A tryptophan, the largest of the amino acids, sits in a helix within the binding site on our target, a phosphatase from Marinilabiliaceae. The site also takes in a strand near the N-terminus, several loops and parts of other helices. The binder is a 74-residue minibinder.

Target sequence: MSTLYVTPHPGEIEGAFSTIGGTFITPVSDLKQKLSKIKAYIFDWDGVFNNGSKVGNEGSSFAEPDAMGLNMLKLDYWLRNGKLPHTFIVTGEENKSAQFLAKREHMNAAFYRCKFKVRALERICKENNLQPDEIAFFFDDILDVELARSVGASFQINRNANPLFNQYLEDNKSCDYRTGHQGGNGGVREACELIIGLTGSLPQAIETRIEFTGDYTRYLNDRDHIETVCEPVE

Starting binder: GVIYTKEQLEKAAELAEKAGKIGLKVKLIRAITEVAYGEVTAEEVVKEDFKDLTEEFQEEFLEFIKETVKEILQ

Here is the predicted structure of the unmutated complex.
């Protein structure tokens, strides 16, 4: 049985994502061009992988559908480039759940207790020989604007409670795309799917993932050799 | 959107394997897609995205892209 692979036009992608509430602050064709340079993905944690809620000192959670988005983003990148992208979590809190996800998914690092997230960016660039325009950043709120402006592409994970901040970001062109879905409820999944749609092939990533042999096994061998670093960054 | 047959995808995979890199299949499919949409020419995309291949493979990729785009657009 044949599987037909449909590769949507960027205009069809723009339409589909706008329909679910996504906002293209950067025109889709320009965003695609920015994304072609990306070698690394940096994720904030609170308000990005979750809704920002805390339970005492235990920190915050994440949603498995968002983790699947991360997985498919990494697999799609590998299918296009023959190697893993650099992936990082950068968080201001200890966030043991972020460290758990980073280790489980073999991300390069979870940098925690980062008072000034631009310090983590500087370290990431230096240690991995990356330029800021090769980095995509996923954030939700005010304290991340400086980092969001400093990288090649940035994605705001939406929160329906901040329309004036959203207008500020649009007026100042301080990020490229705002998700329709919120943190902990598909926001990361949405952003990952957009990147895959603009730069890769979701159908090929899906087919690769559901097979148990072949390219997926090679991908896992490459991924599993990455030893995750979990450290504070001051 | 661009619809690829299994045969076109298999030919792309065979060409990418011949050139010795696994990541080239998806890159090649993206290149064909972009040319079919008129975003770049086949010549431009080969120069930009496949410049590390030998001249012989670059020409082979160029011919494959042009032929596949013709099939898609007919």

Every structure here is computed, and every verdict on binding is predicted from a modeled interface rather than measured. Each candidate is built from and compared with the incumbent, the best design so far. Residues belong to the binder unless identified as the target's.

## Candidate 1: E34D/Y37H

The predicted effect of E34D/Y37H on binding is strongly favorable. Both positions lie in the second helix. E34 rests against target K32 and forms a salt bridge with it, and the shorter aspartate keeps just the bridge. Y37 hydrogen-bonds to the backbone of target T7 and H9 and covers target P8, H9 and P10, whereas histidine simply leans on target H9.

Nearby, E39 settles against target P10 and K32, perhaps because its smaller neighbors leave room. I3 gains contact with target V6, while R30 loses its hydrogen bond to target L198. Neither mutation can take the credit alone, and both carry forward.

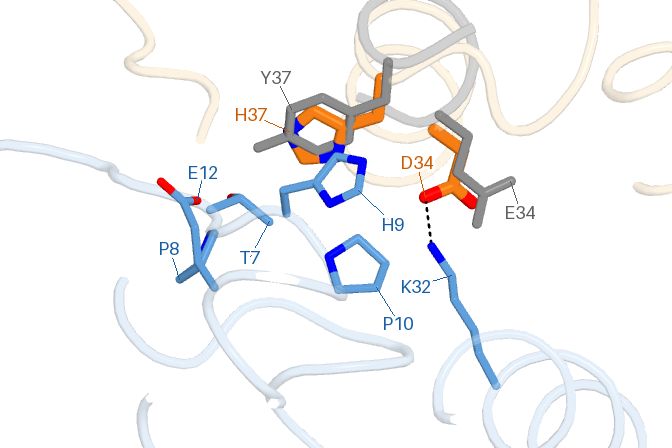
E34D/Y37H, with old side chains in gray, new ones in orange, and target residues including H9, P10 and K32 in blue. Only one of the repeated predictions is pictured each time, with dashes for its possible hydrogen bonds; the description keeps to bonds found in a majority of the models.

## Candidate 2: Y4F/A16S

When you put Y4F/A16S into the binder, predicted affinity rises. Position 4, in the binder's strand, pairs with target Y5 through backbone hydrogen bonding, which survives removal of the tyrosine hydroxyl. Position 16, in the first helix, has no lasting target contact before or after. I29 now meets target Q204, but the contacts offer no clear explanation for the gain. This becomes the incumbent.

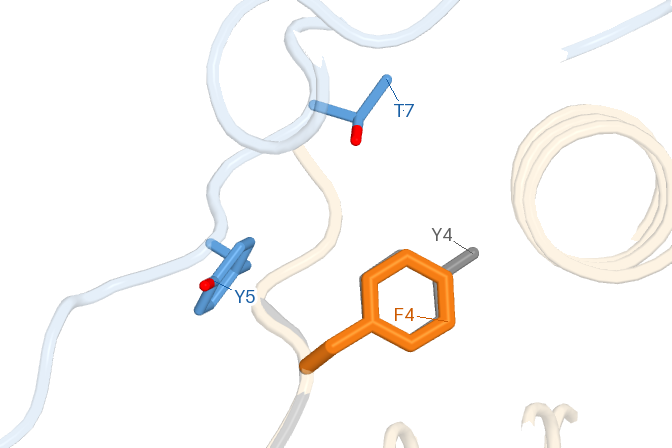
Y4F beside target Y5 and T7.

## Candidate 3: F4L/I22Y

In simulations of the complex, the F4L/I22Y variant is predicted to bind less favorably than the incumbent. Leucine at position 4 loses the backbone pairing and only grazes target Y5. In the loop before the second helix, I22 lies against target W78 and G82; tyrosine instead rests on target R218 and hydrogen-bonds to it. The broken strand pairing plausibly outweighs that new bond. Neither mutation is kept.

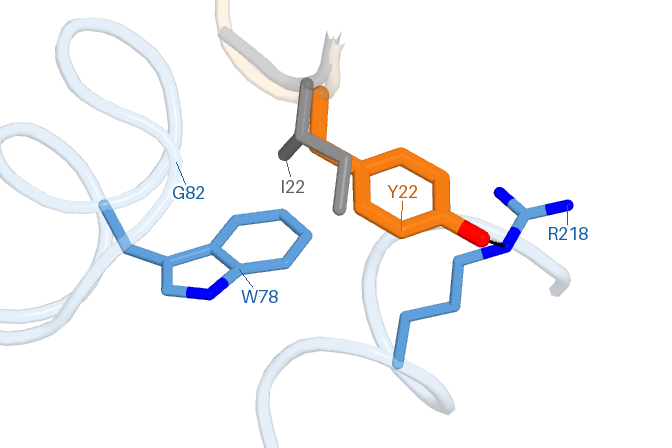
I22Y with target W78, G82 and R218.

## Candidate 4: G23W/I29H

When G23W/I29H is modeled, the complex is destabilized. Loop residue G23 skims the target from W78 to G82, and tryptophan presses onto target N81 and G82. In the second helix, H29 replaces packing against target Q204 with a hydrogen bond.

Although K25 gains a salt bridge to target D215, I22 comes away from target W78 and G82, and V26 from target Q204. This suggests that a new side chain can win contacts at its neighbors' expense. The incumbent stands.

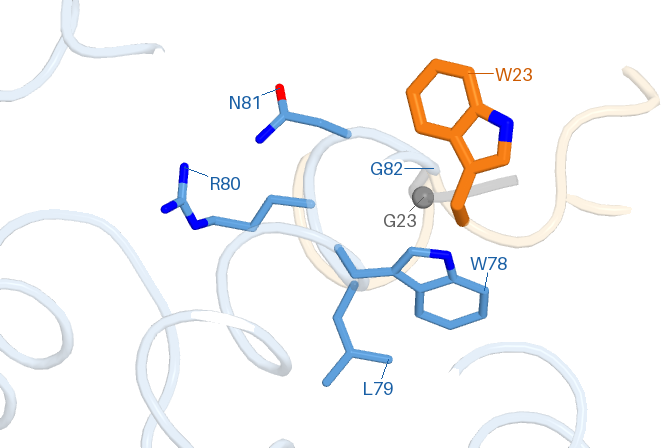
G23W alongside the target segment from W78 to G82.

## Candidate 5: F4T/T33A

The F4T/T33A variant shows improved predicted binding. T4 preserves the backbone pairing with target Y5, and A33, in the second helix, sits against target T7 as threonine did. L9 takes over from I29 in touching target Q204, and R30 recovers its bond to the backbone of target L198. Packing is lost between I3 and target V6 and between E39 and target K32.

Beta-branched threonine generally favors strands and alanine favors helices, so each may better support its local backbone. Both join the incumbent.

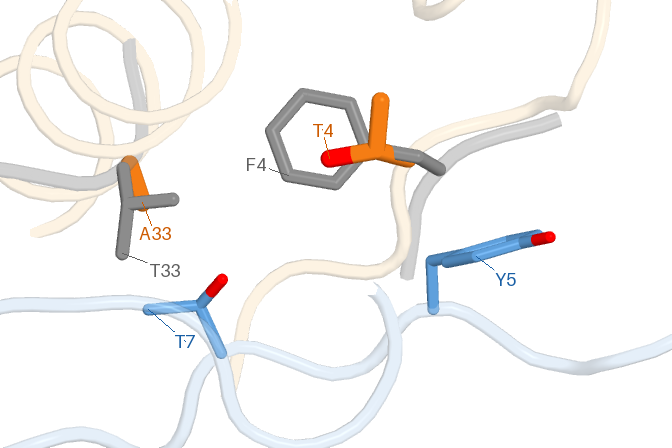
F4T/T33A with target Y5 and T7.

## Candidate 6: T4L/K25H

The computed effect of T4L/K25H on binding is severely detrimental. Leucine at position 4 again gives up the pairing with target Y5. In the incumbent's second helix, K25 forms a salt bridge with target D215; histidine, shorter and mostly uncharged, merely brushes target Q204. L9 also loses its contact with that glutamine. Either mutation could be costly, and both are dropped.

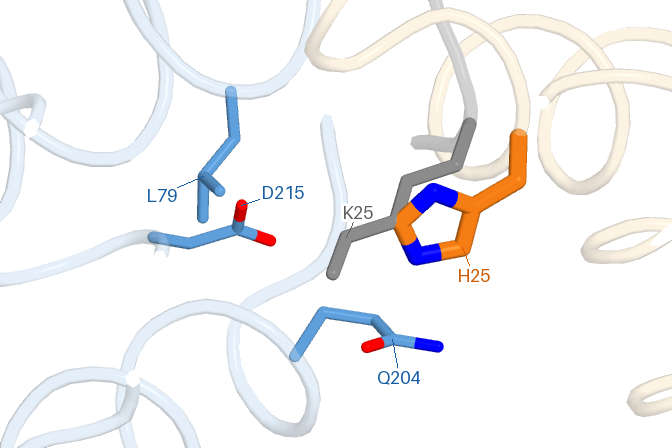
K25H near target L79, Q204 and D215.

## Candidate 7: I22D/H37Y

When you introduce I22D/H37Y, predicted affinity falls sharply. I22 now makes only glancing contact with target R218, which aspartate turns into a salt bridge. H37 rests on target T7 and H9, while tyrosine hydrogen-bonds to their backbone and lies over target P8 and H9.

These look like gains, but G1 loses its backbone hydrogen bond to target E12, and polar groups must shed water to form new bonds. The contacts alone do not explain so large a fall. The incumbent is retained.

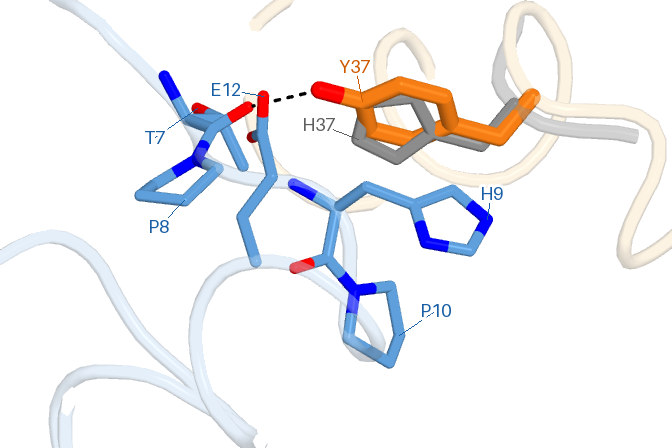
H37Y with target T7, P8, H9, P10 and E12.

## Candidate 8: V26F/D34L

In simulations, the V26F/D34L variant is predicted to bind far less favorably than the incumbent. Beforehand, V26 in the second helix nestles among target L79, R80 and Q204, and D34 pairs with target K32. The variant cannot be placed reliably on the target, so its contacts are unknown. Phenylalanine may be too large for the valine's space, and leucine cannot form a salt bridge. Both are discarded.

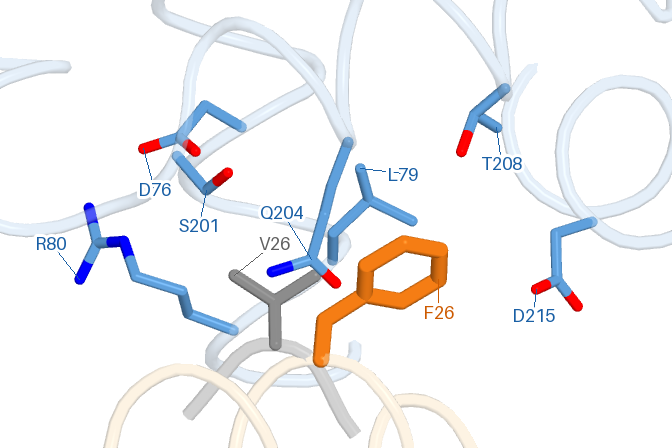
V26F among target residues including L79, R80 and Q204.

## Candidate 9: K25N/R30M

When K25N/R30M is modeled, the complex is greatly destabilized. Asparagine gives up the salt bridge to target D215 and hardly reaches target Q204. From the second helix, R30 hydrogen-bonds to the backbone of target G197, L198 and G200, where a helix ends. Methionine touches target T7, G200 and S201 but makes none of those bonds.

A helix's C-terminal end exposes carbonyl oxygens that suit arginine, which may be why R30 fits here despite the like charge of target K32 nearby. L9, V26 and E39 also lose packing, and the incumbent stays.

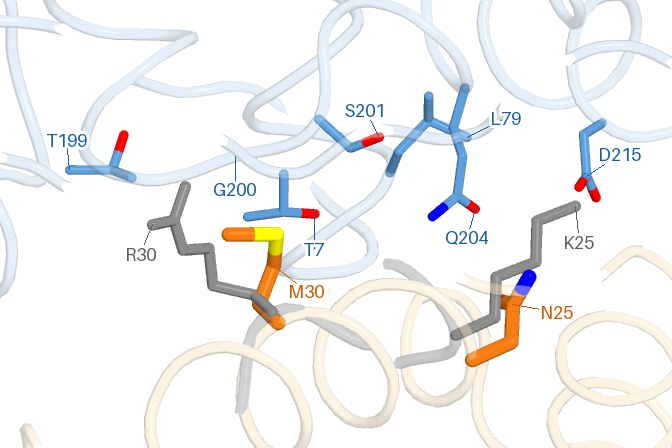
K25N/R30M with target residues including T7, G200, Q204 and D215.

## Candidate 10: G23M/V26I

The G23M/V26I variant shows much weaker predicted binding. Methionine rests on target G82, where glycine only skimmed the surface. Isoleucine keeps the valine's partners, target L79, R80 and Q204, but L9 separates from target Q204. Added bulk may shift how the binder sits, although these modest contact changes leave the cause uncertain. Neither mutation carries forward.

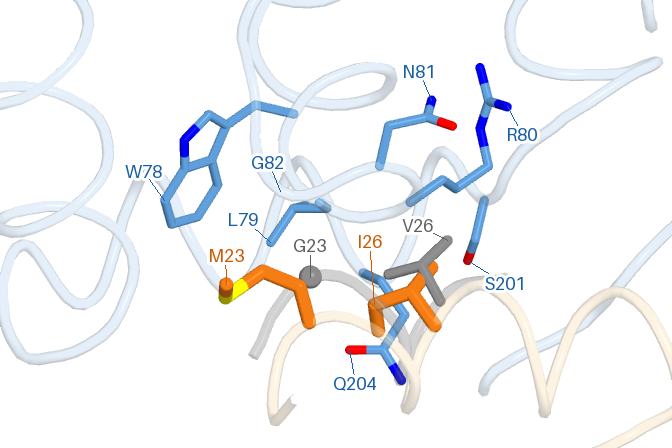
G23M/V26I with target residues including L79, R80, G82 and Q204.

## Candidate 11: I22S/G23N

The predicted effect of I22S/G23N on binding is roughly neutral. Serine gives up the isoleucine's faint contact with target R218, while asparagine settles against target W78 and G82. Position 23 can therefore accept a side chain, at least a modest polar one beside a smaller neighbor. With no clear gain, the incumbent remains.

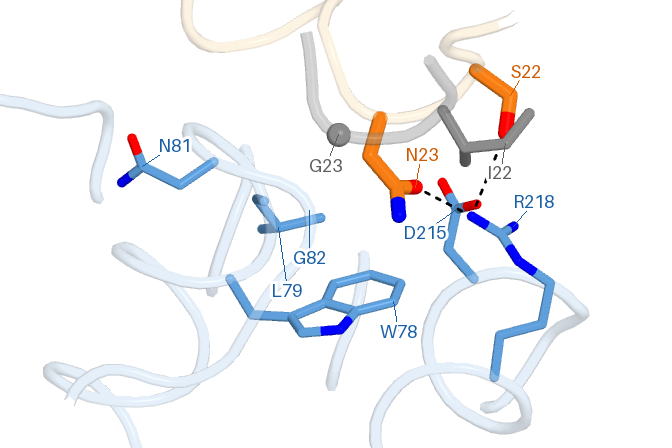
I22S/G23N near target W78, G82 and R218.

## Candidate 12: R30N/H37Y

When you put R30N/H37Y into the binder, expected affinity drops steeply. Asparagine hydrogen-bonds to the backbone of target T199 and G200 but lacks the arginine's reach to target G197 and L198. Y37 again bonds to the backbone of target T7 and H9. E39 gains a hydrogen bond to target H9 while losing target P10 and its bridge to target K32, and V26 leaves target Q204.

Both replacements of R30 have accompanied large predicted losses, but so have both returns to Y37, so the blame cannot be divided. The pair is set aside.

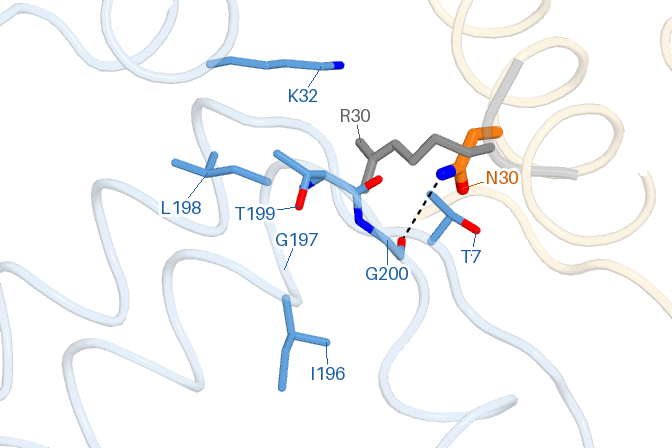
R30N with target T7, K32 and the segment from I196 to G200.

## Candidate 13: I22F/L24Y

In the simulated complex, the I22F/L24Y variant is predicted to bind about as favorably as the incumbent. Phenylalanine lies against target W78, D215 and R218, a broader footprint than the isoleucine's. In the second helix, L24 has no lasting target contact, and tyrosine just grazes target L79 and R80. Extra contact around this loop seems to add little, and the incumbent is unchanged.

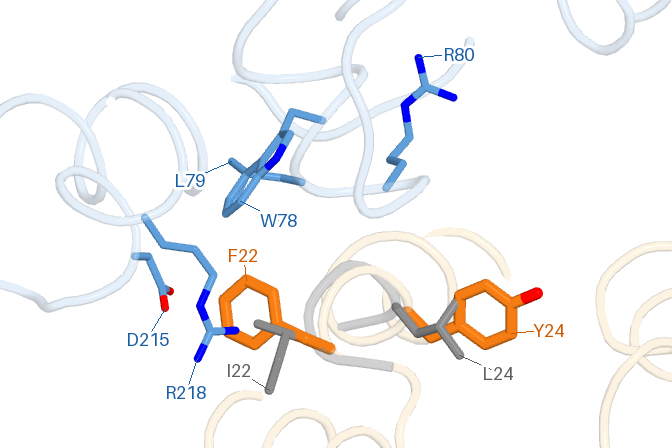
I22F/L24Y with target W78, L79, R80, D215 and R218.

## Candidate 14: V2I/G23I

When V2I/G23I is modeled, the complex is strongly destabilized. Strand position 2 keeps its backbone pairing with target T7, and I23 presses on target W78 and G82. Asparagine reached those same residues without a net penalty, though with serine beside it. A branched, hydrophobic residue may suit this loop poorly, but V2I could also contribute. Neither is kept.

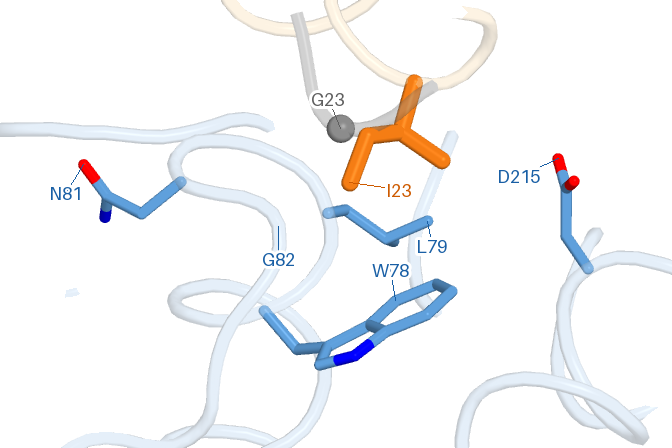
G23I beside target residues including W78 and G82.

## Candidate 15: I3Y/L9F

The I3Y/L9F variant shows reduced predicted binding. In the strand, I3 lightly touches target Y5 and V6, whereas tyrosine lies firmly on target L4 and V6. T5 also meets target L4, and K6 pairs with the backbone of target T3. In the first helix, however, L9 spans target Y5 and Q204, and phenylalanine retains only the glutamine. That loss may outweigh the longer strand pairing. The incumbent holds.

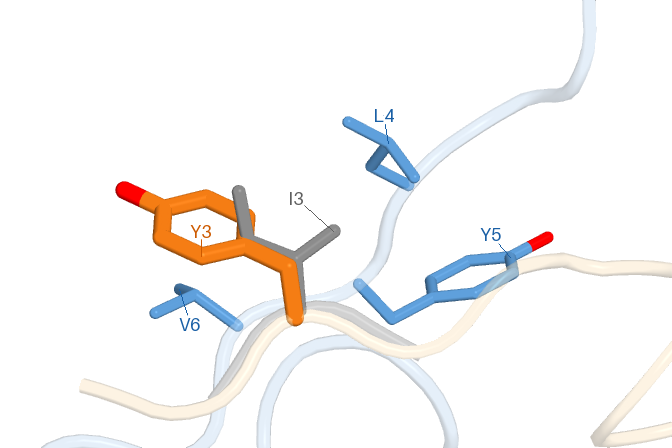
I3Y against target L4, Y5 and V6.

## Candidate 16: G1T/D34A

The modeled effect of G1T/D34A on binding is strongly detrimental. At the N-terminus, threonine still hydrogen-bonds to target E12 and adds contact with target P8, while K25 gains a bond to target Q204. Alanine at position 34 loses the salt bridge to target K32 and has no steady partner. The missing charge pair is the likelier cause, though it is not tested alone. Both mutations are dropped.

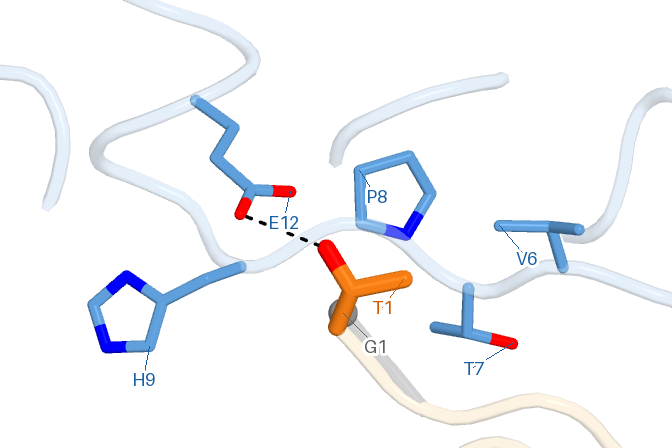
G1T with target residues including P8 and E12.

## What the target wants

The best design is candidate 5, which carries Y4T/A16S/T33A/E34D/Y37H and is predicted, with a confidently modeled interface, to bind far better than the start.

Final binder: GVITTKEQLEKAAELSEKAGKIGLKVKLIRAIADVAHGEVTAEEVVKEDFKDLTEEFQEEFLEFIKETVKEILQ

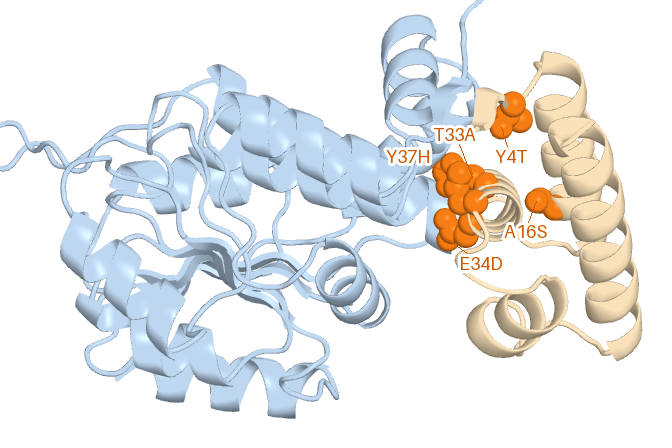
The whole final complex, with the target in pale blue, the binder in pale orange and side chains that differ from the start as orange spheres.

Because mutations come in pairs, lessons about single positions are inferences. The predictions favor a strand that pairs through V2 and T4 with target T7 and Y5, supported by G1 at target E12 and L9 across target Y5 and Q204. Aromatic residues at position 4 also preserve the pairing, but leucine does not.

Along the second helix, they favor a positive K25 for target D215, a compact hydrophobic V26 among target L79, R80 and Q204, and the long hydrogen-bond donor R30 for the backbone of target G197, L198 and G200. Acidic D34 and, in the following loop, E39 complement target K32. Small A33 and medium-sized H37 suit the surface at target T7 and H9.

Position 22 appears more forgiving, with serine and phenylalanine both occurring in neutral candidates. The predictions argue against large hydrophobic residues at 23, added bulk at 26, tyrosine at 37, and removal of the charged side chains at 25, 30 or 34, even when new contacts appear in exchange.